Q: The target is a DUF4198 domain-containing protein from Bacteroidota.

Target sequence: MKQVSLLLFLSIFSTVLFAQDWRYDKARRESQGEARKAKFDDLDKEYLAYIGTSKLNAALYKEGISTKDNDLRLVGLLFRNNNLDVSELYIVIERDGKVVDSSTVSCGADKKWKDFYITLPNVVASENYNLLVYAAADRKLLDNKLFYIRKE

Starting minibinder: GISKEEAQRQKREIFQQMVDAALESVRKKDALNAVESEEERAARKQAVSDKYDARMPVLVAQFDEVNAAVQ

A model of the two together, with the target as the first chain:
Amino acid sequence: MKQVSLLLFLSIFSTVLFAQDWRYDKARRESQGEARKAKFDDLDKEYLAYIGTSKLNAALYKEGISTKDNDLRLVGLLFRNNNLDVSELYIVIERDGKVVDSSTVSCGADKKWKDFYITLPNVVASENYNLLVYAAADRKLLDNKLFYIRKE
Amino acid sequence: GISKEEAQRQKREIFQQMVDAALESVRKKDALNAVESEEERAARKQAVSDKYDARMPVLVAQFDEVNAAVQ
Repeated sequence: MKQVSLLLFLSIFSTVLFAQDWRYDKARRESQGEARKAKFDDLDKEYLAYIGTSKLNAALYKEGISTKDNDLRLVGLLFRNNNLDVSELYIVIERDGKVVDSSTVSCGADKKWKDFYITLPNVVASENYNLLVYAAADRKLLDNKLFYIRKE
Repeated sequence: GISKEEAQRQKREIFQQMVDAALESVRKKDALNAVESEEERAARKQAVSDKYDARMPVLVAQFDEVNAAVQ
């Protein structure tokens, strides 16, 4: 059995807890259904999210990333659309319905935006990636973004 | 005021500008990795970050103005 480092253990533990929490799971399924039906991004959401790479995806409604690399660095931007005092966020990336990464991001109380970075090692191509943004305190899903990753 | 449809169009454009600013900041800092001097590299990366941090509040204020203008 491979050794589980403290960092890997904490990441797996956090991922399992959020993935197993029926409140997060239910909200995730509902938002995915709504996103599939939307004709365009809803700019009235409490948080707006973008995910992509530094080289592409100028249009907010484009959903795709193409890469030649085995490791992919994603650049994300979160924008707090109103004066909600939600400063700690839990970010989850899913591939084909399974969590592949998660992290905590803090948007200081005095800023309405936060850029963040996620590196996906040995990235796997899929048409079904989802970025999920939760308020950490009450596990409310604030936003999600469907996207794809293709290998060139 | 402006219509909800026009507000969505303007907010989309402003959020796109926020995204573009973030991506530009990343691209500029990545290009600075070629600078051999650690001190110069860090200073120039900080200048890029400062510009980004100055730009974003302006865009946020513009976004908030559109929300306030909706009929």

All structures here, and all verdicts on whether an edit helps binding, are computed rather than measured.

The first design has glutamate in place of binder Lys11, which touches target Leu43 and forms a salt bridge with Asp44, and asparagine in place of Asp20, which grazes target Ala58. How does its predicted affinity compare with the start?

A: It falls far short. The binder shifts, Glu11 only brushes target Lys55, and Asn20 has no lasting partner. An acid facing target Asp44 probably turns attraction into repulsion.

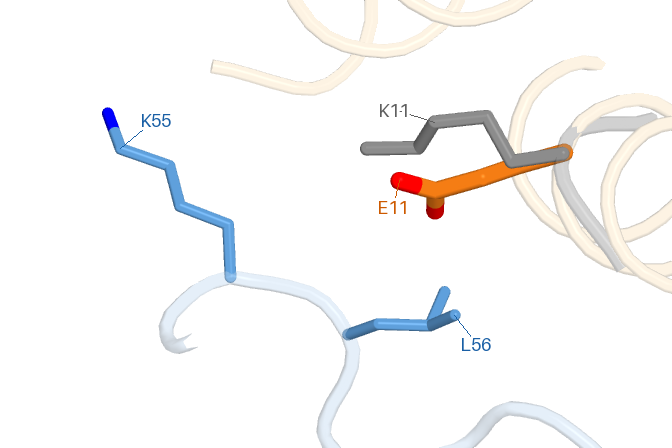
Glutamate in place of Lys11 near target Lys55 and Leu56, with old side chains gray, new ones orange and target residues blue. Throughout, dashed lines are the polar contacts of just the one model drawn; the text follows the consensus of the predictions, so the two can differ.

Q: Would isoleucine in place of binder Lys11, with glutamine in place of Val19, which rests on target Tyr50, be a predicted gain or loss?

A: A large loss. No reliable binding arrangement emerges, so contacts cannot explain it. Losing a charge pair and making a greasy contact polar could both contribute.

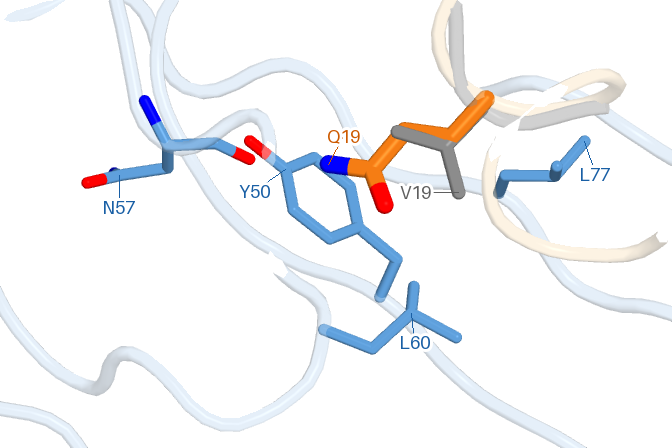
Glutamine in place of Val19, with target Tyr50, Asn57, Leu60 and Leu77.

Q: Binder Ala22 has no stable contact, while Arg27 touches target Ser54 and hydrogen-bonds to its backbone. True or false: phenylalanine in place of Ala22 and glutamine in place of Arg27 change predicted binding very little.

A: False; it improves, and this becomes the running best. Phe22 lies against target Val75, Gly76, Leu77, Asp115 and Tyr117, while Gln27 keeps the Ser54 contacts. The ring probably covers strand surface that alanine cannot reach, though neither edit is tried alone.

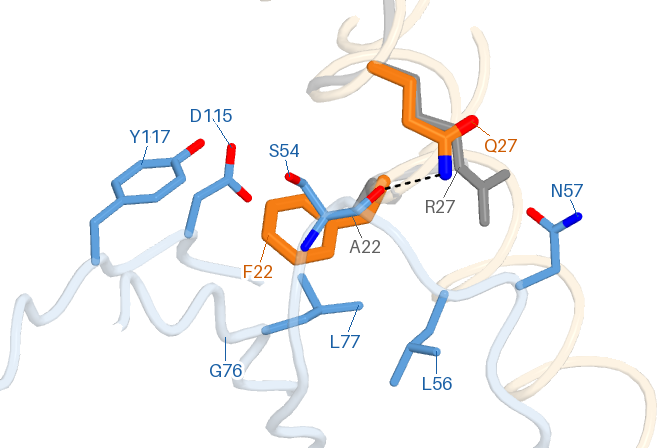
Phenylalanine in place of Ala22 and glutamine in place of Arg27, with target Ser54, Leu77, Asp115 and Tyr117.

Q: Binder Arg12 now touches target Phe40 and Leu43, hydrogen-bonding to the Phe40 backbone, and Met18 touches target Phe79. With phenylalanine in place of Arg12 and isoleucine in place of Met18, is the binder predicted to be less sticky?

A: Yes, less sticky than the running best. Ile18 still meets Phe79, but Phe12 keeps only Leu43. Its ring cannot supply arginine's hydrogen bond, which may matter.

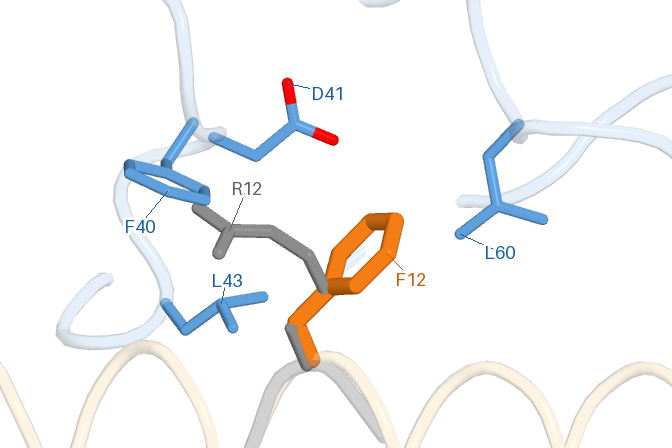
Phenylalanine in place of Arg12, with target Phe40, Asp41, Leu43 and Leu60.

Q: How does modelled affinity compare with histidine in place of binder Phe22, on the patch around target Leu77, and arginine in place of Gln27, on target Ser54?

A: It falls short of the running best. Arg27 keeps the Ser54 contacts, and His22 adds hydrogen bonds to target Asp115 and the Gly76 backbone. These may not repay the cost of burying a polar ring against Val75 and Leu77.

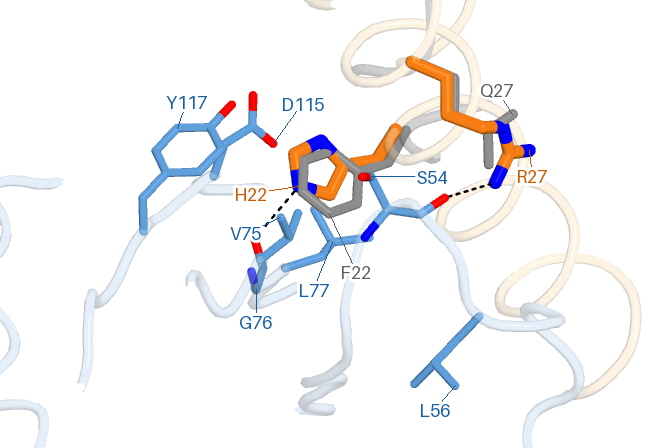
Histidine in place of Phe22 and arginine in place of Gln27, with target Ser54, Gly76, Leu77 and Asp115.

Q: Binder Phe15 touches target Leu48, Ala49, Leu60 and Phe79, Val19 touches Tyr50 and Leu60, and Asp64 pairs with Lys112. Would aspartate in place of Phe15, isoleucine in place of Val19 and glutamate in place of Asp64 be a computed gain or loss?

A: A large loss. Asp15 turns to target Arg36 and Phe40, Ile19 meets Ala49 and Tyr50, and Glu64 merely skims Asn82. Binder Lys11 also loses its salt bridge. Removing a ring from a hydrophobic cluster is the likeliest cause.

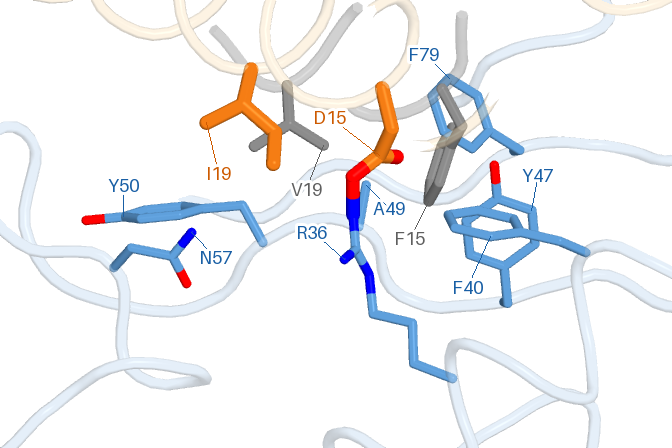
Aspartate in place of Phe15 and isoleucine in place of Val19, with target Arg36, Phe40, Ala49 and Tyr50.

Q: Take asparagine in place of binder Lys11, phenylalanine in place of Met18 and tyrosine in place of Phe22, whose target partners include Asp44, Phe79 and Leu77 respectively. True or false: predicted binding changes very little.

A: False; it deteriorates sharply. The complex is too uncertain to read contacts from, so the lost charge cannot be separated from possible crowding by the larger side chains.

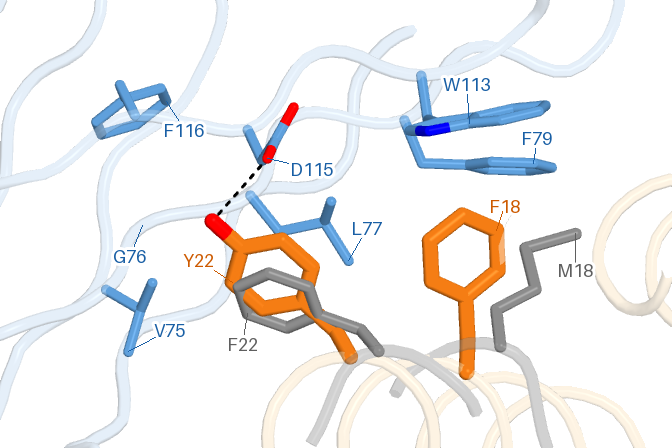
Tyrosine in place of Phe22 and phenylalanine in place of Met18, with target Leu77, Phe79, Trp113 and Asp115.

Q: Binder Arg12 holds target Phe40 and Leu43, Phe15 sits in the hydrophobic cluster, and Gln16 hydrogen-bonds to the backbone of target Ala58 and Leu60. With serine in place of Arg12, glutamate in place of Phe15 and glycine in place of Gln16, does modelled stickiness drop?

A: Yes, it drops. The binder repositions, Ser12 hardly reaches Phe40, and Gly16 loses contact. Glu15 touches target Phe40 and Ala49 and pairs with Lys39, but a salt bridge again seems a poor substitute for the ring.

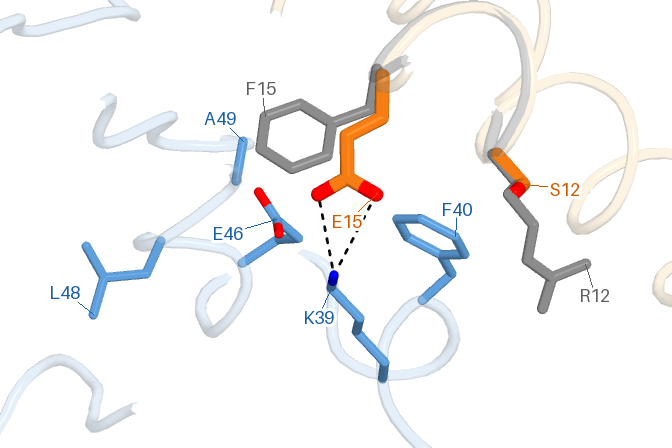
Glutamate in place of Phe15 and serine in place of Arg12, with target Lys39, Phe40 and Ala49.

Q: Binder Lys11 and Asp30 form salt bridges with target Asp44 and Arg73. How does predicted affinity fare with glutamine in place of Lys11 and arginine in place of Asp30?

A: It falls far below the running best. The binder moves and both bridges vanish, leaving Gln11 grazing target Leu43 and Arg30 grazing Ser54. These charge pairs may anchor the first helix at two distant points.

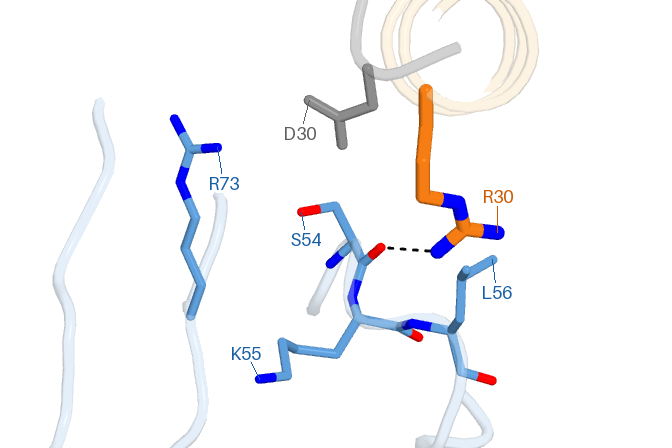
Arginine in place of Asp30, with target Ser54, Lys55, Leu56 and Arg73.

Q: On the second helix, binder Tyr52 touches target Trp113 and hydrogen-bonds to Asp115, Phe63 touches Leu48, Phe79 and Asn81, and Asp64 pairs with Lys112. Would alanine in place of Tyr52, tyrosine in place of Phe63 and asparagine in place of Asp64 be a predicted gain or loss?

A: A large loss. Tyr63 keeps Leu48 and Phe79 and hydrogen-bonds to the target Leu43 backbone, but Ala52 and Asn64 make no lasting contact. The missing ring and charge probably loosen this helix.

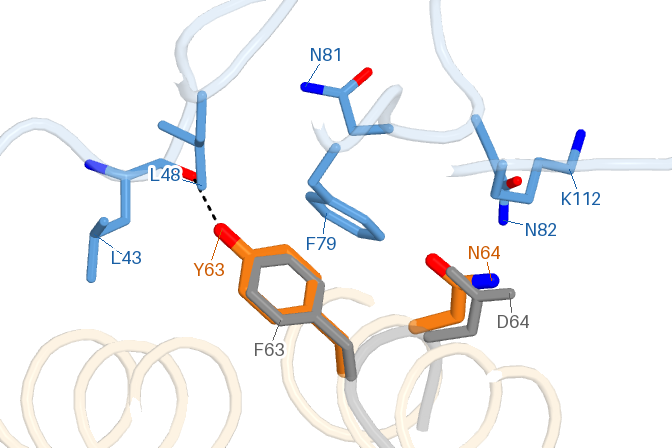
Tyrosine in place of Phe63 and asparagine in place of Asp64, with target Leu43, Leu48, Phe79 and Lys112.

Q: Binder Lys11 pairs with target Asp44, Gln27 holds Ser54, and Met56 touches Leu77 and Trp113. True or false: valine in place of Lys11, threonine in place of Gln27 and phenylalanine in place of Met56 change computed binding very little.

A: False; it deteriorates greatly. Thr27 keeps the backbone hydrogen bond and Phe56 keeps methionine's partners, but binder Tyr52 loses Trp113. Val11 touches target Leu43 without a salt bridge, suggesting that packing alone is insufficient there.

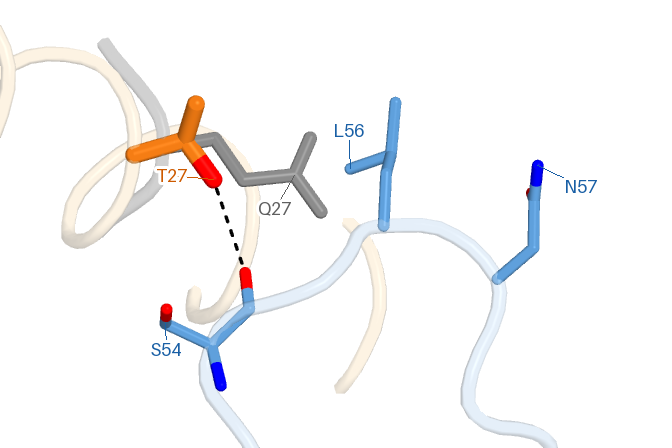
Threonine in place of Gln27, with target Ser54, Leu56 and Asn57.

Q: With arginine in place of binder Lys11, beside target Leu43 and Asp44, and tryptophan in place of Phe15, in the cluster around target Phe79, is the binder expected to be less sticky?

A: No, about equally sticky, so the running best stays. Arg11 preserves both contacts, and Trp15 adds target Tyr50 and Leu77 with no net benefit. Retaining the charge and an aromatic ring apparently suffices.

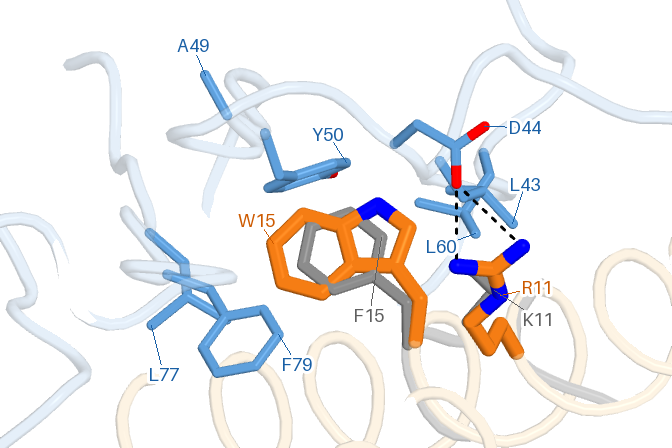
Tryptophan in place of Phe15 and arginine in place of Lys11, with target Leu43, Asp44, Tyr50 and Phe79.

Q: Binder Lys11 pairs with target Asp44, Leu23 touches Tyr50 and Leu56, and Phe63 touches Leu48, Phe79 and Asn81. How does predicted affinity compare with glycine in place of Lys11, phenylalanine in place of Leu23 and glutamine in place of Phe63?

A: It falls far short, with no dependable model of the complex to show why. Glycine removes the charge and tends to destabilize helices, but any of the edits could contribute.

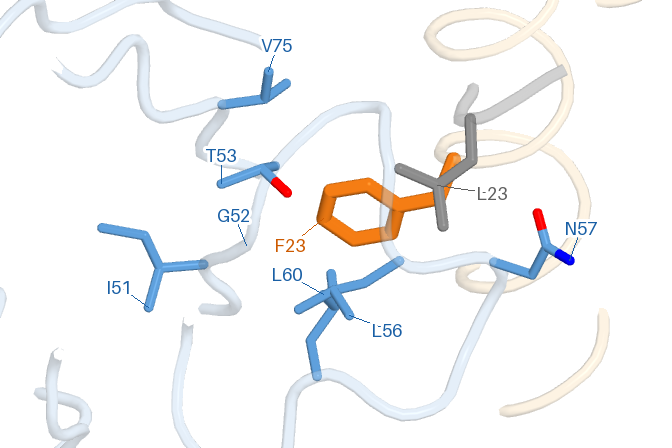
Phenylalanine in place of Leu23, with target Thr53, Leu56, Leu60 and Val75.

Q: Binder Gln8 and Lys11 both engage target Asp44, and Met56 touches Leu77 and Trp113. Would glutamate in place of Gln8, methionine in place of Lys11 and phenylalanine in place of Met56 be a modelled gain or loss?

A: A large loss. Glu8 and Met11 touch target Leu43, but neither bonds to Asp44, and the added acid probably suits that acidic loop poorly. Phe56 keeps its partners, while binder Tyr52 loses its hydrogen bond.

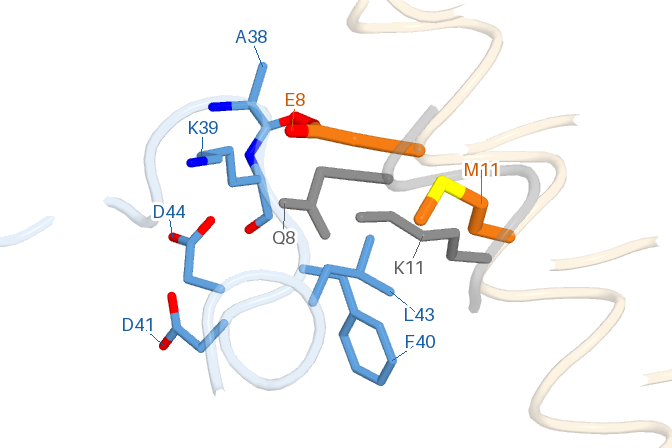
Glutamate in place of Gln8 and methionine in place of Lys11, with target Asp41, Leu43 and Asp44.

Q: Binder Phe22 and Met56 share target Leu77. True or false: glutamine in place of Phe22 and phenylalanine in place of Met56 change predicted binding very little.

A: False; it deteriorates markedly. Gln22 retains only target Leu77 and Asp115. Phe56 still meets Leu77 and Trp113, but binder Tyr52 loses Trp113 and Asp115. Tyr52 loses contacts in each Phe56 design, so that rigid ring may crowd it.

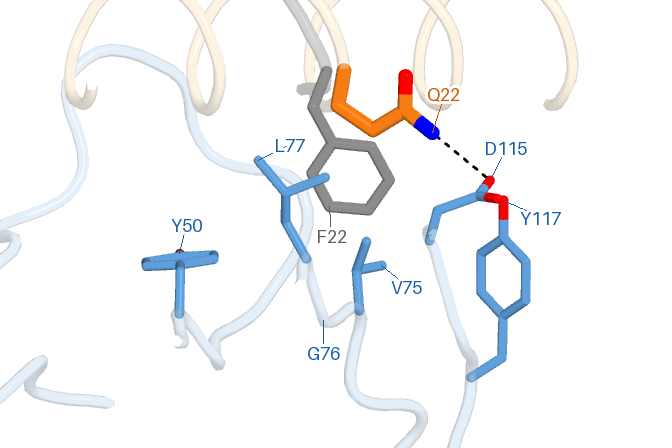
Glutamine in place of Phe22, with target Val75, Leu77, Asp115 and Tyr117.

Q: Binder Met56 touches target Leu77 and Trp113, and Val60 touches Phe79 and Lys112. With valine in place of Met56 and tryptophan in place of Val60, does computed stickiness drop?

A: Yes, steeply. Val56 no longer reaches Leu77. Trp60 adds target Arg80 and Asn81, yet binder Tyr52 loses its hydrogen bond. The redistributed bulk may seat the helix less well.

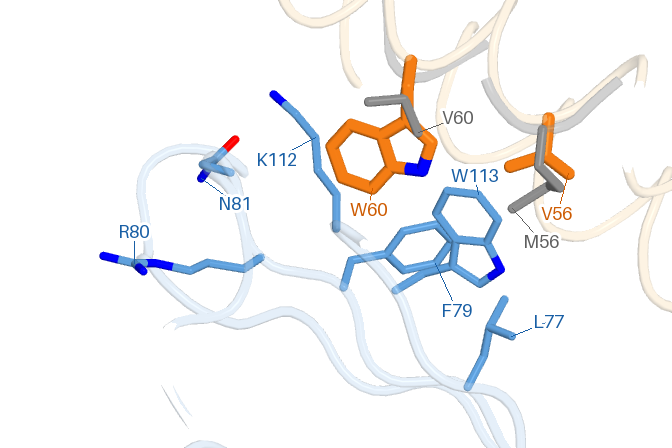
Tryptophan in place of Val60 and valine in place of Met56, with target Leu77, Phe79, Asn81 and Trp113.

Q: How does predicted affinity compare with isoleucine in place of binder Val19, on target Tyr50 and Leu60, and tyrosine in place of Phe63, on target Leu48, Phe79 and Asn81?

A: It closely matches the running best, which stays. Ile19 keeps Tyr50, and Tyr63 keeps the ring's partners while hydrogen-bonding to the target Leu43 backbone. Both edits seem tolerated, suggesting that their companions caused the earlier losses.

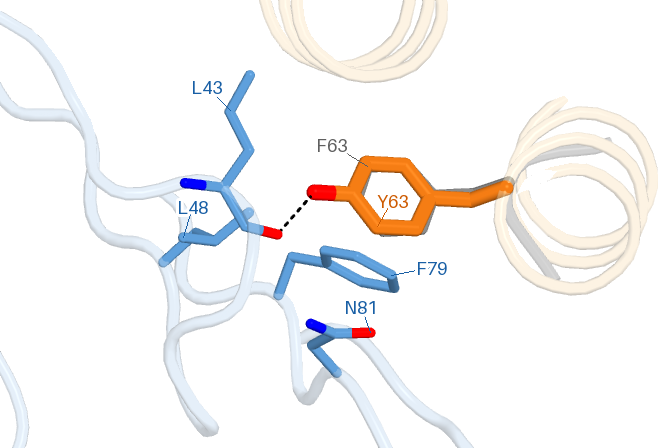
Tyrosine in place of Phe63, with target Leu43, Leu48, Phe79 and Asn81.

Q: Binder Glu24 has no stable contact, Pro57 touches target Trp113, and Asp64 pairs with Lys112. Would valine in place of Glu24, tryptophan in place of Pro57 and glutamate in place of Asp64 be a predicted gain or loss?

A: A gain, and all three carry forward. Trp57 spreads across target Asp110, Lys111, Lys112 and Trp113, Glu64 keeps the salt bridge, and Val24 just brushes Leu56. Broader packing and removing a proline from the helix could both help, though no edit is isolated.

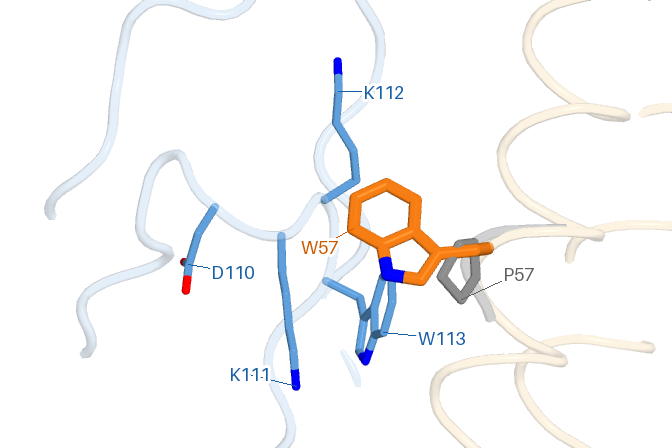
Tryptophan in place of Pro57, with target Asp110, Lys111, Lys112 and Trp113.

Q: Which design is best overall?

A: That one, carrying Phe22, Val24, Gln27, Trp57 and Glu64. It is predicted to bind far better than the start, with a confidently modelled interface.

Final sequence: GISKEEAQRQKREIFQQMVDAFLVSVQKKDALNAVESEEERAARKQAVSDKYDARMWVLVAQFEEVNAAVQ

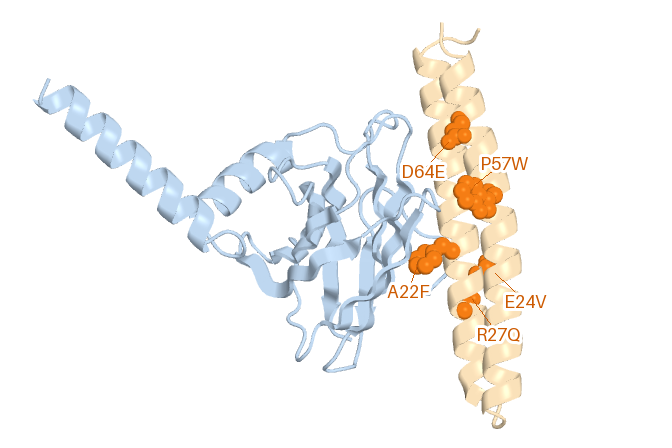
The final complex, with the target pale blue, the binder pale orange and side chains that differ from the start as orange spheres.

Q: What does this target want from a binder?

A: The predictions favor a hydrophobic center over the target's strands, with matched charges around it, although grouped edits make each position's role an inference.

On the binder's first helix, they favor an aromatic ring at 15 by target Leu48 and Phe79, phenylalanine at 22 over Val75 and Leu77, and aliphatic residues at 19 and 23 against Tyr50. Position 11 needs lysine or arginine for target Asp44, supported by Gln8, while Asp30 pairs with target Arg73. Binder Arg12, Gln16 and Gln27 can hydrogen-bond to the target's loop backbones.

On the second helix, they favor Tyr52, Met56 and Trp57 around target Trp113, valine at 60, phenylalanine or tyrosine at 63, and an acid at 64 for target Lys112.

They argue against removing the positive charge at 11, making 15 or 22 polar, and replacing Met56 with phenylalanine or valine. New hydrogen bonds or salt bridges do not appear to compensate for lost hydrophobic packing.